# Fitting a minibinder to the surface of GrdX

An arginine on a short helix is the landmark of this site on GrdX, a protein from Synergistales. Beside it lie a methionine-bearing loop and the C-terminal helix, which mixes hydrophobic and charged side chains. The structures and binding effects described here may be plausible, but all are predictions and none was measured.

Target sequence: MKVISNNPLVIEKMENTFFVEGTPLDVLLEVRKHLGSGDRLVSMPLPANQRLFMNPYRSIVVDEHSAGLSMKSMQLLENAIERFRMQAFNRSSDAEKDFALMDLEQVLTVLKAM

Starting 66-residue binder: SLEEFLEDLSDETRRKAERLYRTFLKIFRRILRRYMDVDDEEFEELKEEFADNFIDNFELIREFSQ

This is the structural model for those sequences.
Amino acid sequence: MKVISNNPLVIEKMENTFFVEGTPLDVLLEVRKHLGSGDRLVSMPLPANQRLFMNPYRSIVVDEHSAGLSMKSMQLLENAIERFRMQAFNRSSDAEKDFALMDLEQVLTVLKAM
Amino acid sequence: SLEEFLEDLSDETRRKAERLYRTFLKIFRRILRRYMDVDDEEFEELKEEFADNFIDNFELIREFSQ
Repeated sequence: MKVISNNPLVIEKMENTFFVEGTPLDVLLEVRKHLGSGDRLVSMPLPANQRLFMNPYRSIVVDEHSAGLSMKSMQLLENAIERFRMQAFNRSSDAEKDFALMDLEQVLTVLKAM
Repeated sequence: SLEEFLEDLSDETRRKAERLYRTFLKIFRRILRRYMDVDDEEFEELKEEFADNFIDNFELIREFSQ
């Protein structure tokens, strides 16, 4: 298991992470590279609804030791990339620390489901 | 639907999924209410989207465990 993330709290609190400097779209583009190497998604790359695109933090869980390319993972990721390219992204909130904490809690929920 | 999804799980897995879903909703409700001006009425309208996202995440995790 590997967590690909732009969230400093995720990087600080968790093991086996890959830090991405930038936006949620930058995280998804890095995930695409890892899927091209044979990784598969363990968490959904698209947020649950339109309101959540405003969160400046995105963390994606992948499995490093999958055999071969996962077409399902690639399709889910490409759809998410398309959706994020269409979003106007505004990072002017003093709430960034709270968004980072909430992103961390979402990752922990996925890992606990394992 | 979430109810149909949960029916197909063993008792142990269903209880785990229900606990995780409640945590999942609590996290999203907190974010949307506090920072995005989503009131309780709007949140109720969004619940189906959260349920769908949760199911999709849970199914990806189960595939990994297979």

Binder helix 2 ran along the target's C-terminal helix, helix 3 followed the target loop from Val42 to Asn49, and the turn between them covered the target's Arg51. A script made each candidate from the best design so far, against which it was then compared. All substitutions were in the binder.

## Both ends of the interface

The first candidate was R34I/I61L. Arg34 had formed a salt bridge with the target's Asp98, while Ile61 rested against its Val110, Ala113 and Met114. Computed binding went down, and the binder could not be placed reliably. Either the lost charge pair or the altered branching at 61 could have been responsible.

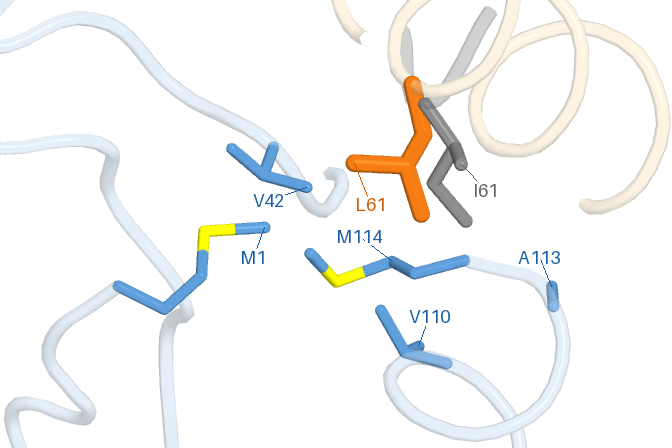
I61L, overlaid on the earlier design's pose near target Val110, Ala113 and Met114, with the old side chain gray, the new one orange and target residues blue. Here and below, any dashes link polar atoms that lie close in one sampled model; the description keeps to bonds found in a majority of the models.

E42L/F64Y replaced a glutamate paired with the target's Arg51 and a ring lying against its Met1, Val42, Asp63 and Met114. The pair was predicted to be neutral. Leu42 only grazed Arg51, and Tyr64 traded Val42 for the target's Arg40. Unless the effects cancelled, this salt bridge contributed little.

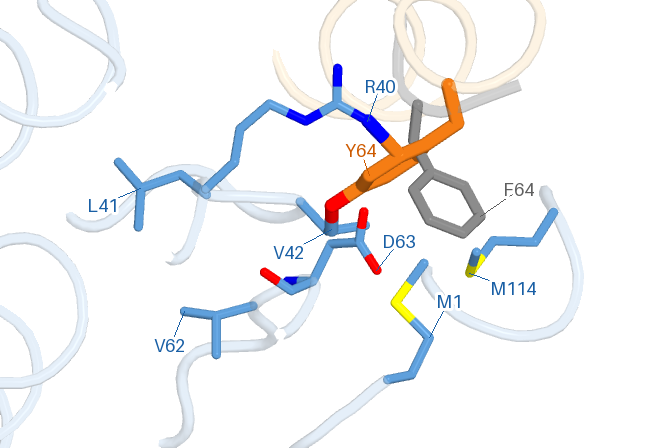
F64Y among target Met1, Arg40, Val42, Asp63 and Met114.

## Helix 3 and the loop around the target's Met44

In L20I/L60K, the leucine at 20 had touched the target's Lys112 and Ala113, and the one at 60 its Val42, Ser43, Met44 and Leu76. This candidate was far inferior by the score and gave no dependable complex. Charge in a largely hydrophobic nook was a plausible cause, although Ile20 may have contributed.

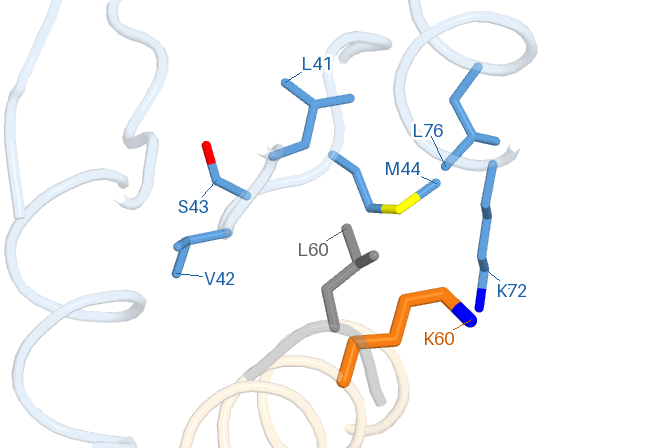
L60K beside target Val42, Ser43, Met44, Lys72 and Leu76.

L60W changed that same leucine alone and was predicted to diminish binding. The binding mode became uncertain. Tryptophan is hydrophobic too, so its bulk or flat shape was the likelier problem.

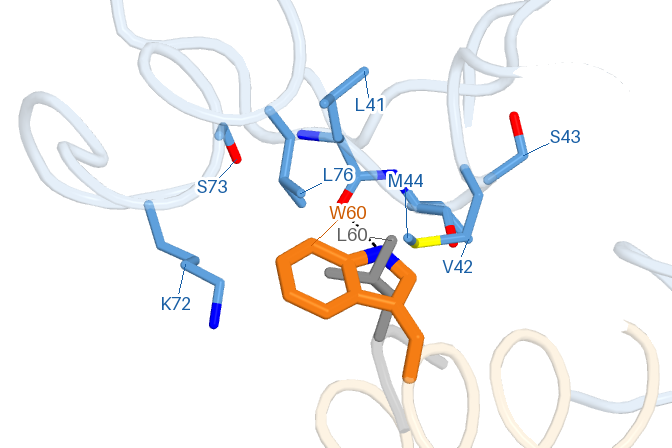
L60W with target Val42, Met44, Lys72 and Leu76.

D37E lengthened a residue in the binder's turn that had no lasting target contact. Computed binding held level. Glu37 merely brushed the target's Arg51, suggesting that this position faced mostly solvent.

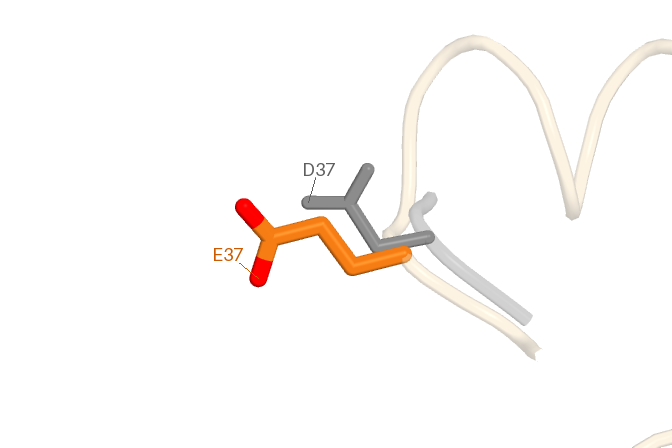
D37E, with no target residue near enough to be drawn.

N57L/E63Y altered two polar contacts: Asn57's hydrogen bond to the backbone of the target's Met44, and Glu63's salt bridge with its Lys72. The candidate underperformed in silico, with no trustworthy placement. Leucine's side chain cannot hydrogen-bond and tyrosine lacks the charge, so either loss might explain it.

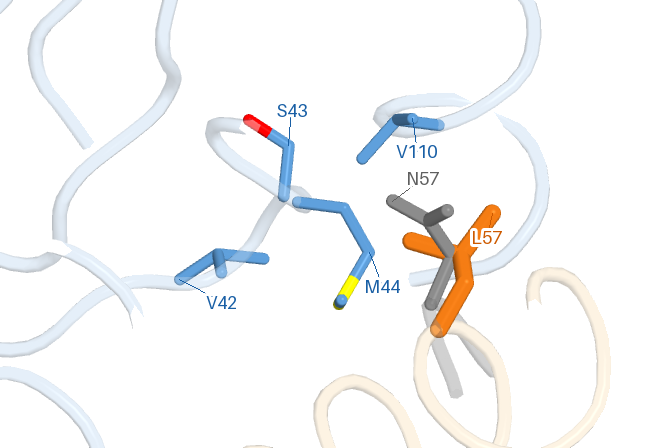
N57L next to target Val42, Ser43, Met44 and Val110.

## Around the target's Arg51 and Ala113

E42A/E49K removed the glutamate paired with the target's Arg51 and another lying against its Asn49. The combination was predicted to be strongly deleterious, and its contacts could not be resolved. Since losing Glu42 had been tolerated earlier, suspicion fell on Lys49, or on the combined shift toward positive charge near an arginine.

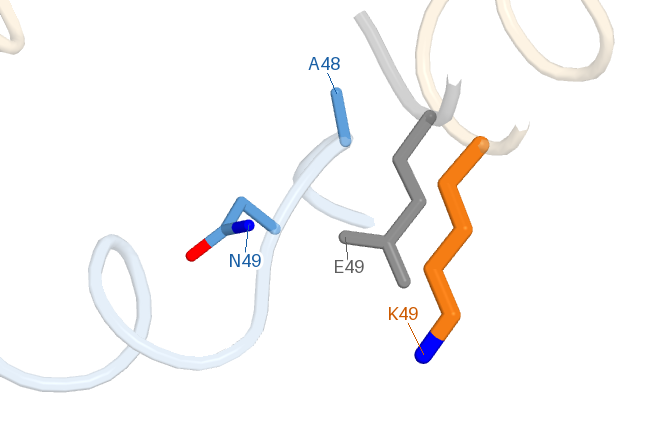
E49K beside target Ala48 and Asn49.

Next came F58I/L60F, affecting the ring against the target's Ala113 and the leucine by its Met44. Computed binding fell, and no clear arrangement emerged. Phe60 may have fitted poorly, as tryptophan seemed to, but the smaller residue at 58 was also a possible cause.

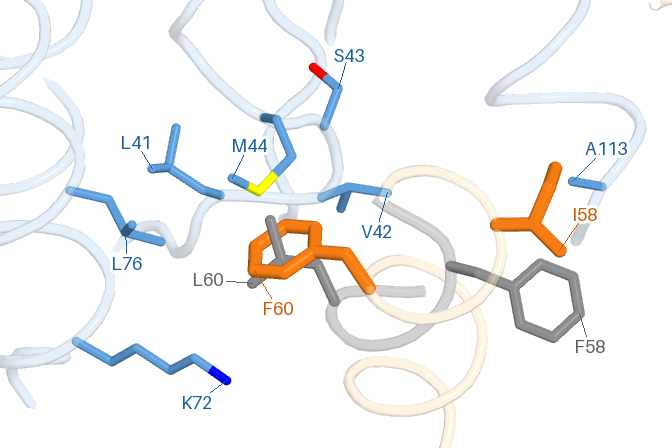
F58I and L60F with target Val42, Met44, Leu76 and Ala113.

V38Q/F58V exchanged a valine touching the target's Arg51 and, again, the ring on its Ala113. It underperformed badly in silico, leaving the complex ill defined. Both substitutions reduced hydrophobic surface, perhaps loosening the binder's own fold as well as the interface.

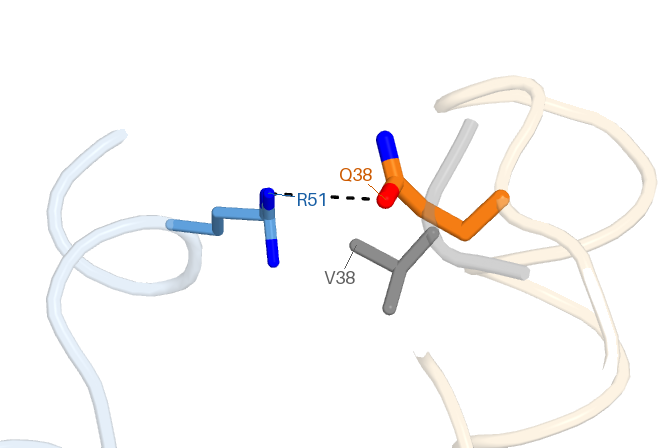
V38Q near target Arg51.

L32V shortened a side chain that had reached the target's Arg51 and Leu52. By the score, it was a tie. Val32 made no steady target contact, and Leu60 lost the target's Leu76. However, binder Phe24 gained target Gln106 and binder Leu46 gained Arg51, which may have compensated.

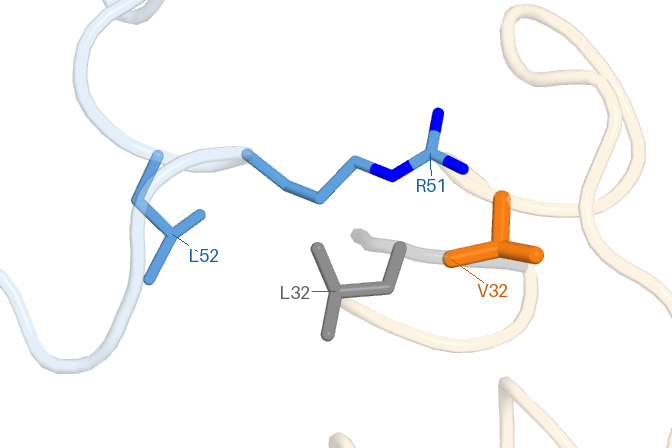
L32V beside target Arg51 and Leu52.

## Helix 2 and the target's C-terminal helix

E3D/I27K combined a position away from the interface with an isoleucine lying on the target's Met102 and Glu105. It was predicted to boost binding and became the best design so far. Asp3 still touched nothing on the target, whereas Lys27 lay along Glu105 and formed a salt bridge with it. That made lysine the likelier contributor, though it was not tested alone. Among other shifts, Arg34 lost its bridge to the target's Asp98, and Ile31 lost the target's Phe99.

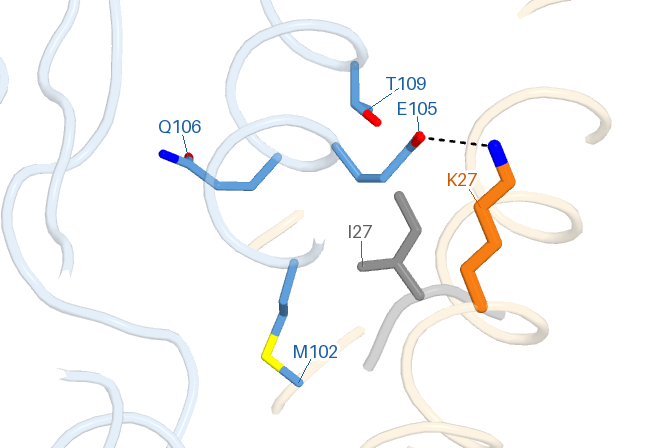
I27K with target Met102, Glu105, Gln106 and Thr109.

F28W/L60E changed a ring against the target's Leu52 and Met102, plus the leucine now touching its Leu41, Val42 and Ser43. Computed binding dropped sharply, without a credible docked structure. Tryptophan may have crowded its site, and glutamate would be costly to bury at 60.

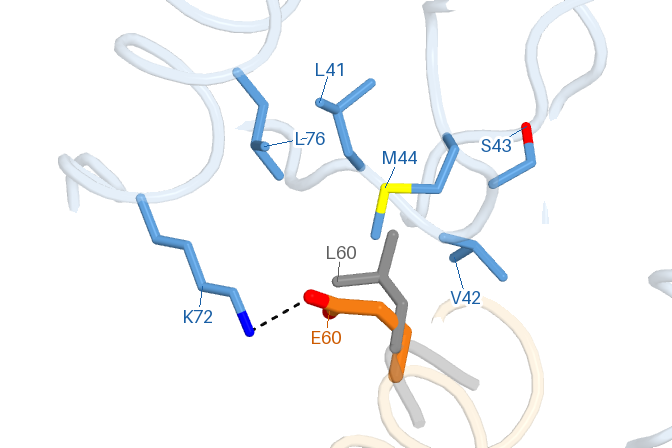
L60E near target Leu41, Val42, Ser43 and Lys72.

K27Y replaced the lysine paired with the target's Glu105 and was inferior by the score. Tyr27 touched the target's Met102 and Glu105, much as isoleucine had, and Arg34 recovered its salt bridge. Position 27 therefore seemed to gain more from a complementary charge than from hydrophobic coverage.

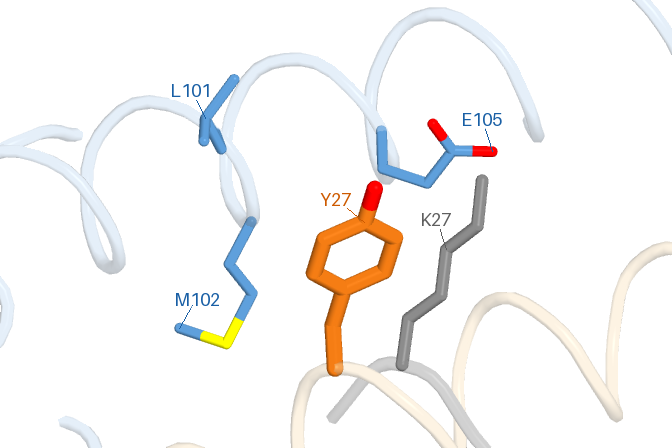
K27Y beside target Leu101, Met102 and Glu105.

S65L enlarged a residue near the binder's C-terminus that had no steady target contact. It was predicted to be beneficial and was carried forward. Leu65 only just reached the target's Met114, while Phe64 lost a backbone hydrogen bond to its Arg40. These contacts hardly explained the gain; leucine's stronger preference for helices may have helped.

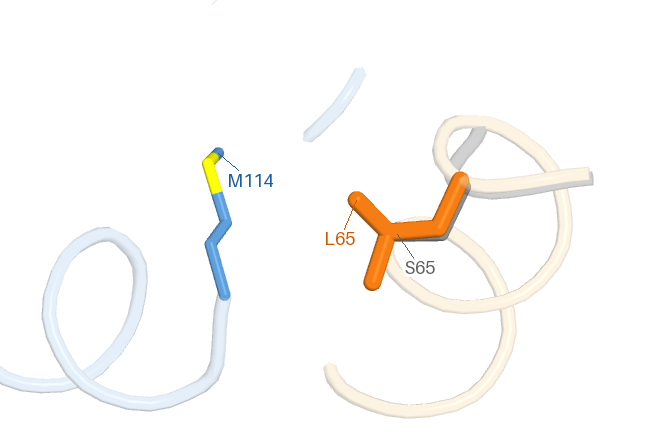
S65L next to target Met114.

## Polar contacts and neighboring rings

In R30H/N53R, Arg30 had skimmed the target's Asp98, while Asn53 touched its Ala48 and hydrogen-bonded to the backbone of its Leu46. The pair was predicted to diminish binding greatly. His30 made no lasting contact. Arg53 kept the asparagine's contacts and added others, including the target's Met44 and a hydrogen bond to its Pro47 backbone. The extra contacts did not account for the result, but fitting a long, charged side chain against this loop may have carried a cost.

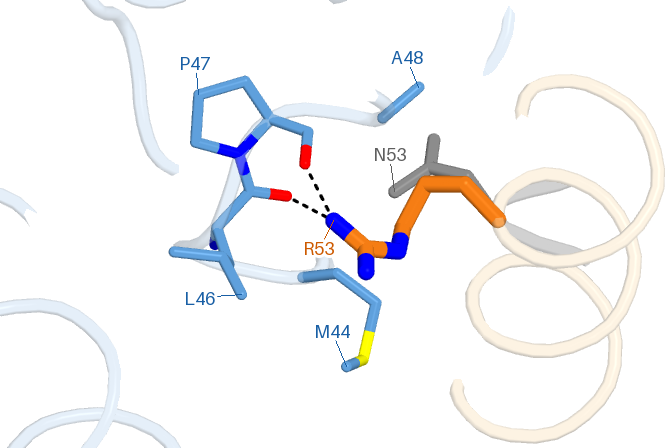
N53R along target Met44, Leu46, Pro47 and Ala48.

I31F/Y35N involved an isoleucine against the target's Asp98 and Met102, and a tyrosine that touched its Ala95 and hydrogen-bonded to Asp98. Computed binding went up, making this the best design so far. Phe31 additionally reached the target's Phe99, and the smaller Asn35 preserved the tyrosine's contacts. Binder Phe24 gained target Met102 and Glu105, although two hydrogen bonds elsewhere disappeared. Moving the ring one helical turn plausibly filled the hydrophobic patch better, but neither substitution could be credited separately.

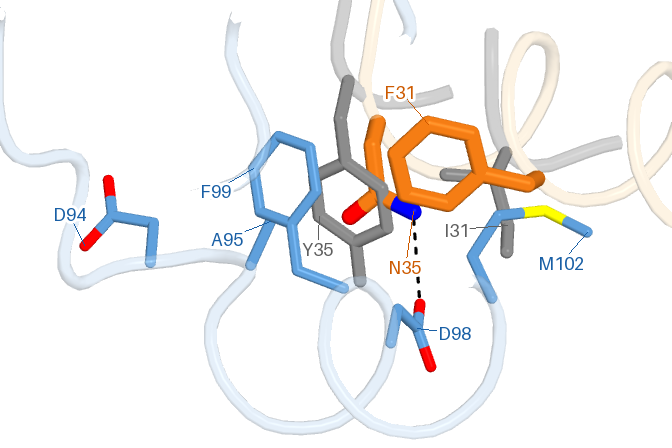
I31F and Y35N with target Ala95, Asp98, Phe99 and Met102.

F28Y/N57Q modified the ring against the target's Arg51, Leu52 and Met102, and the asparagine bonded to the backbone of its Val42 and Met44. This conservative pair underperformed in silico. Tyr28 lost Arg51, while Gln57 kept both hydrogen bonds and reached the target's Val110. An added hydroxyl or a longer amide may have strained the fit, though the contacts left the cause open.

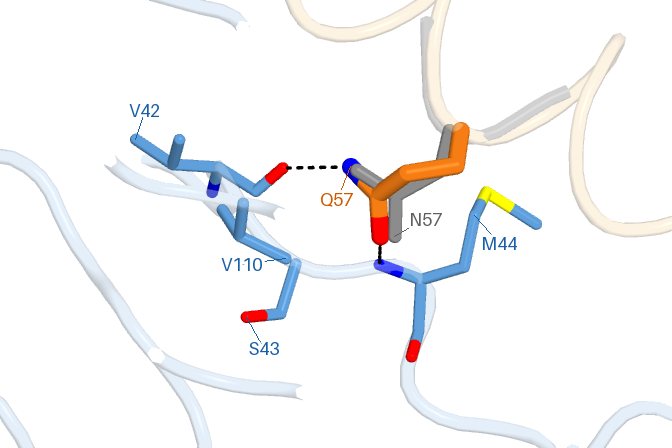
N57Q beside target Val42, Ser43, Met44 and Val110.

## The tip of helix 3

F64R replaced the ring against the target's Met1, Val42, Asp63 and Met114. It was predicted to be neutral and was not kept. Arg64 retained all four neighbors and formed a salt bridge with Asp63, but Asn57 lost its hydrogen bond to Val42. As with tyrosine earlier, a large side chain seemed sufficient at this edge.

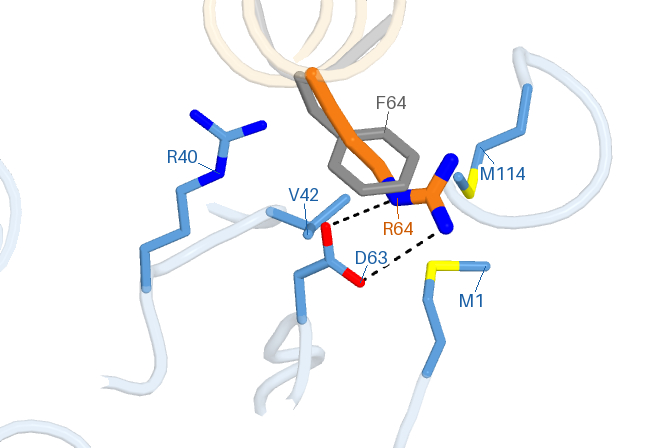
F64R among target Met1, Val42, Asp63 and Met114.

F58W/L65R changed the residues resting on the target's Ala113 and Met114, respectively. Computed binding stayed about the same, so neither was retained. Trp58 still covered Ala113, and Arg65 hydrogen-bonded to that residue's backbone. Arginine, like leucine, is long and favors helices, which may explain why it could stand in.

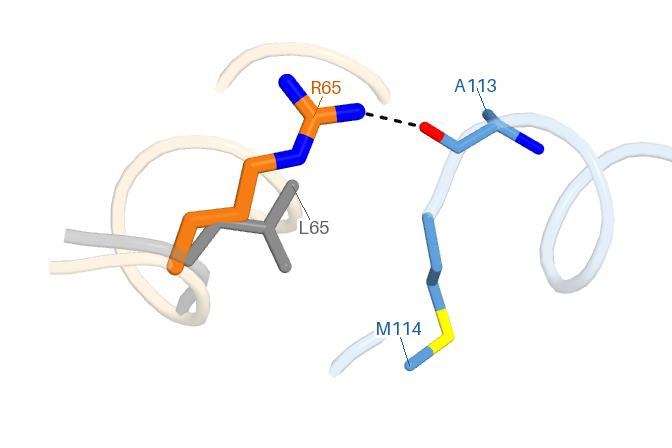
L65R near target Ala113 and Met114.

## What the GrdX surface favors

The best design overall carried E3D/I27K/I31F/Y35N/S65L. It was far superior to the start by the score, and its interface was predicted with confidence.

Final sequence: SLDEFLEDLSDETRRKAERLYRTFLKKFRRFLRRNMDVDDEEFEELKEEFADNFIDNFELIREFLQ

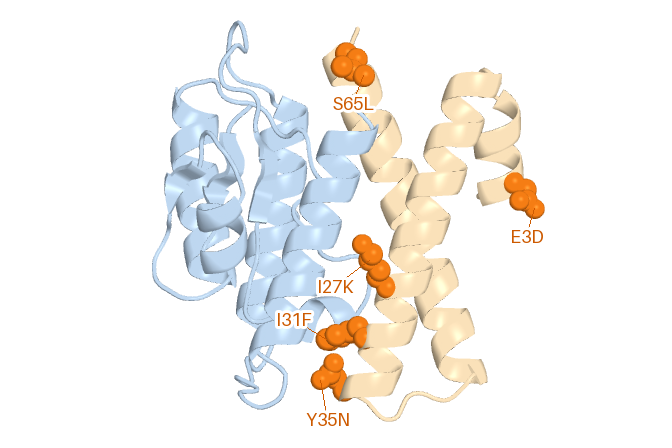
The final complex, with the target pale blue, the binder pale orange and side chains that differ from the start as orange spheres.

Along helix 2, the predictions favored phenylalanines at 24, 28 and 31 around the target's Met102, with a lysine at 27 facing its Glu105. Arg34 and Asn35 supplied polar partners for the target's Asp98. Near its Arg51, binder positions 32, 37 and 42 tolerated some change, but adding positive charge at 49 while removing Glu42 fared very poorly.

Along helix 3, they favored compact asparagines at 53 and 57 to bond with the target's loop backbone, leucine at 60, and isoleucine at 61 against its C-terminal residues. An aromatic ring suited 58, large side chains suited 64, and a long helix former suited 65.

The predictions argued against rings or charges at 60, longer side chains at 53 and 57, bulkier rings at 28, and small branched residues at 58. Apart from tryptophan at 60, those warnings came from paired substitutions and remain tentative. Additional contacts alone were no guarantee of better predicted binding.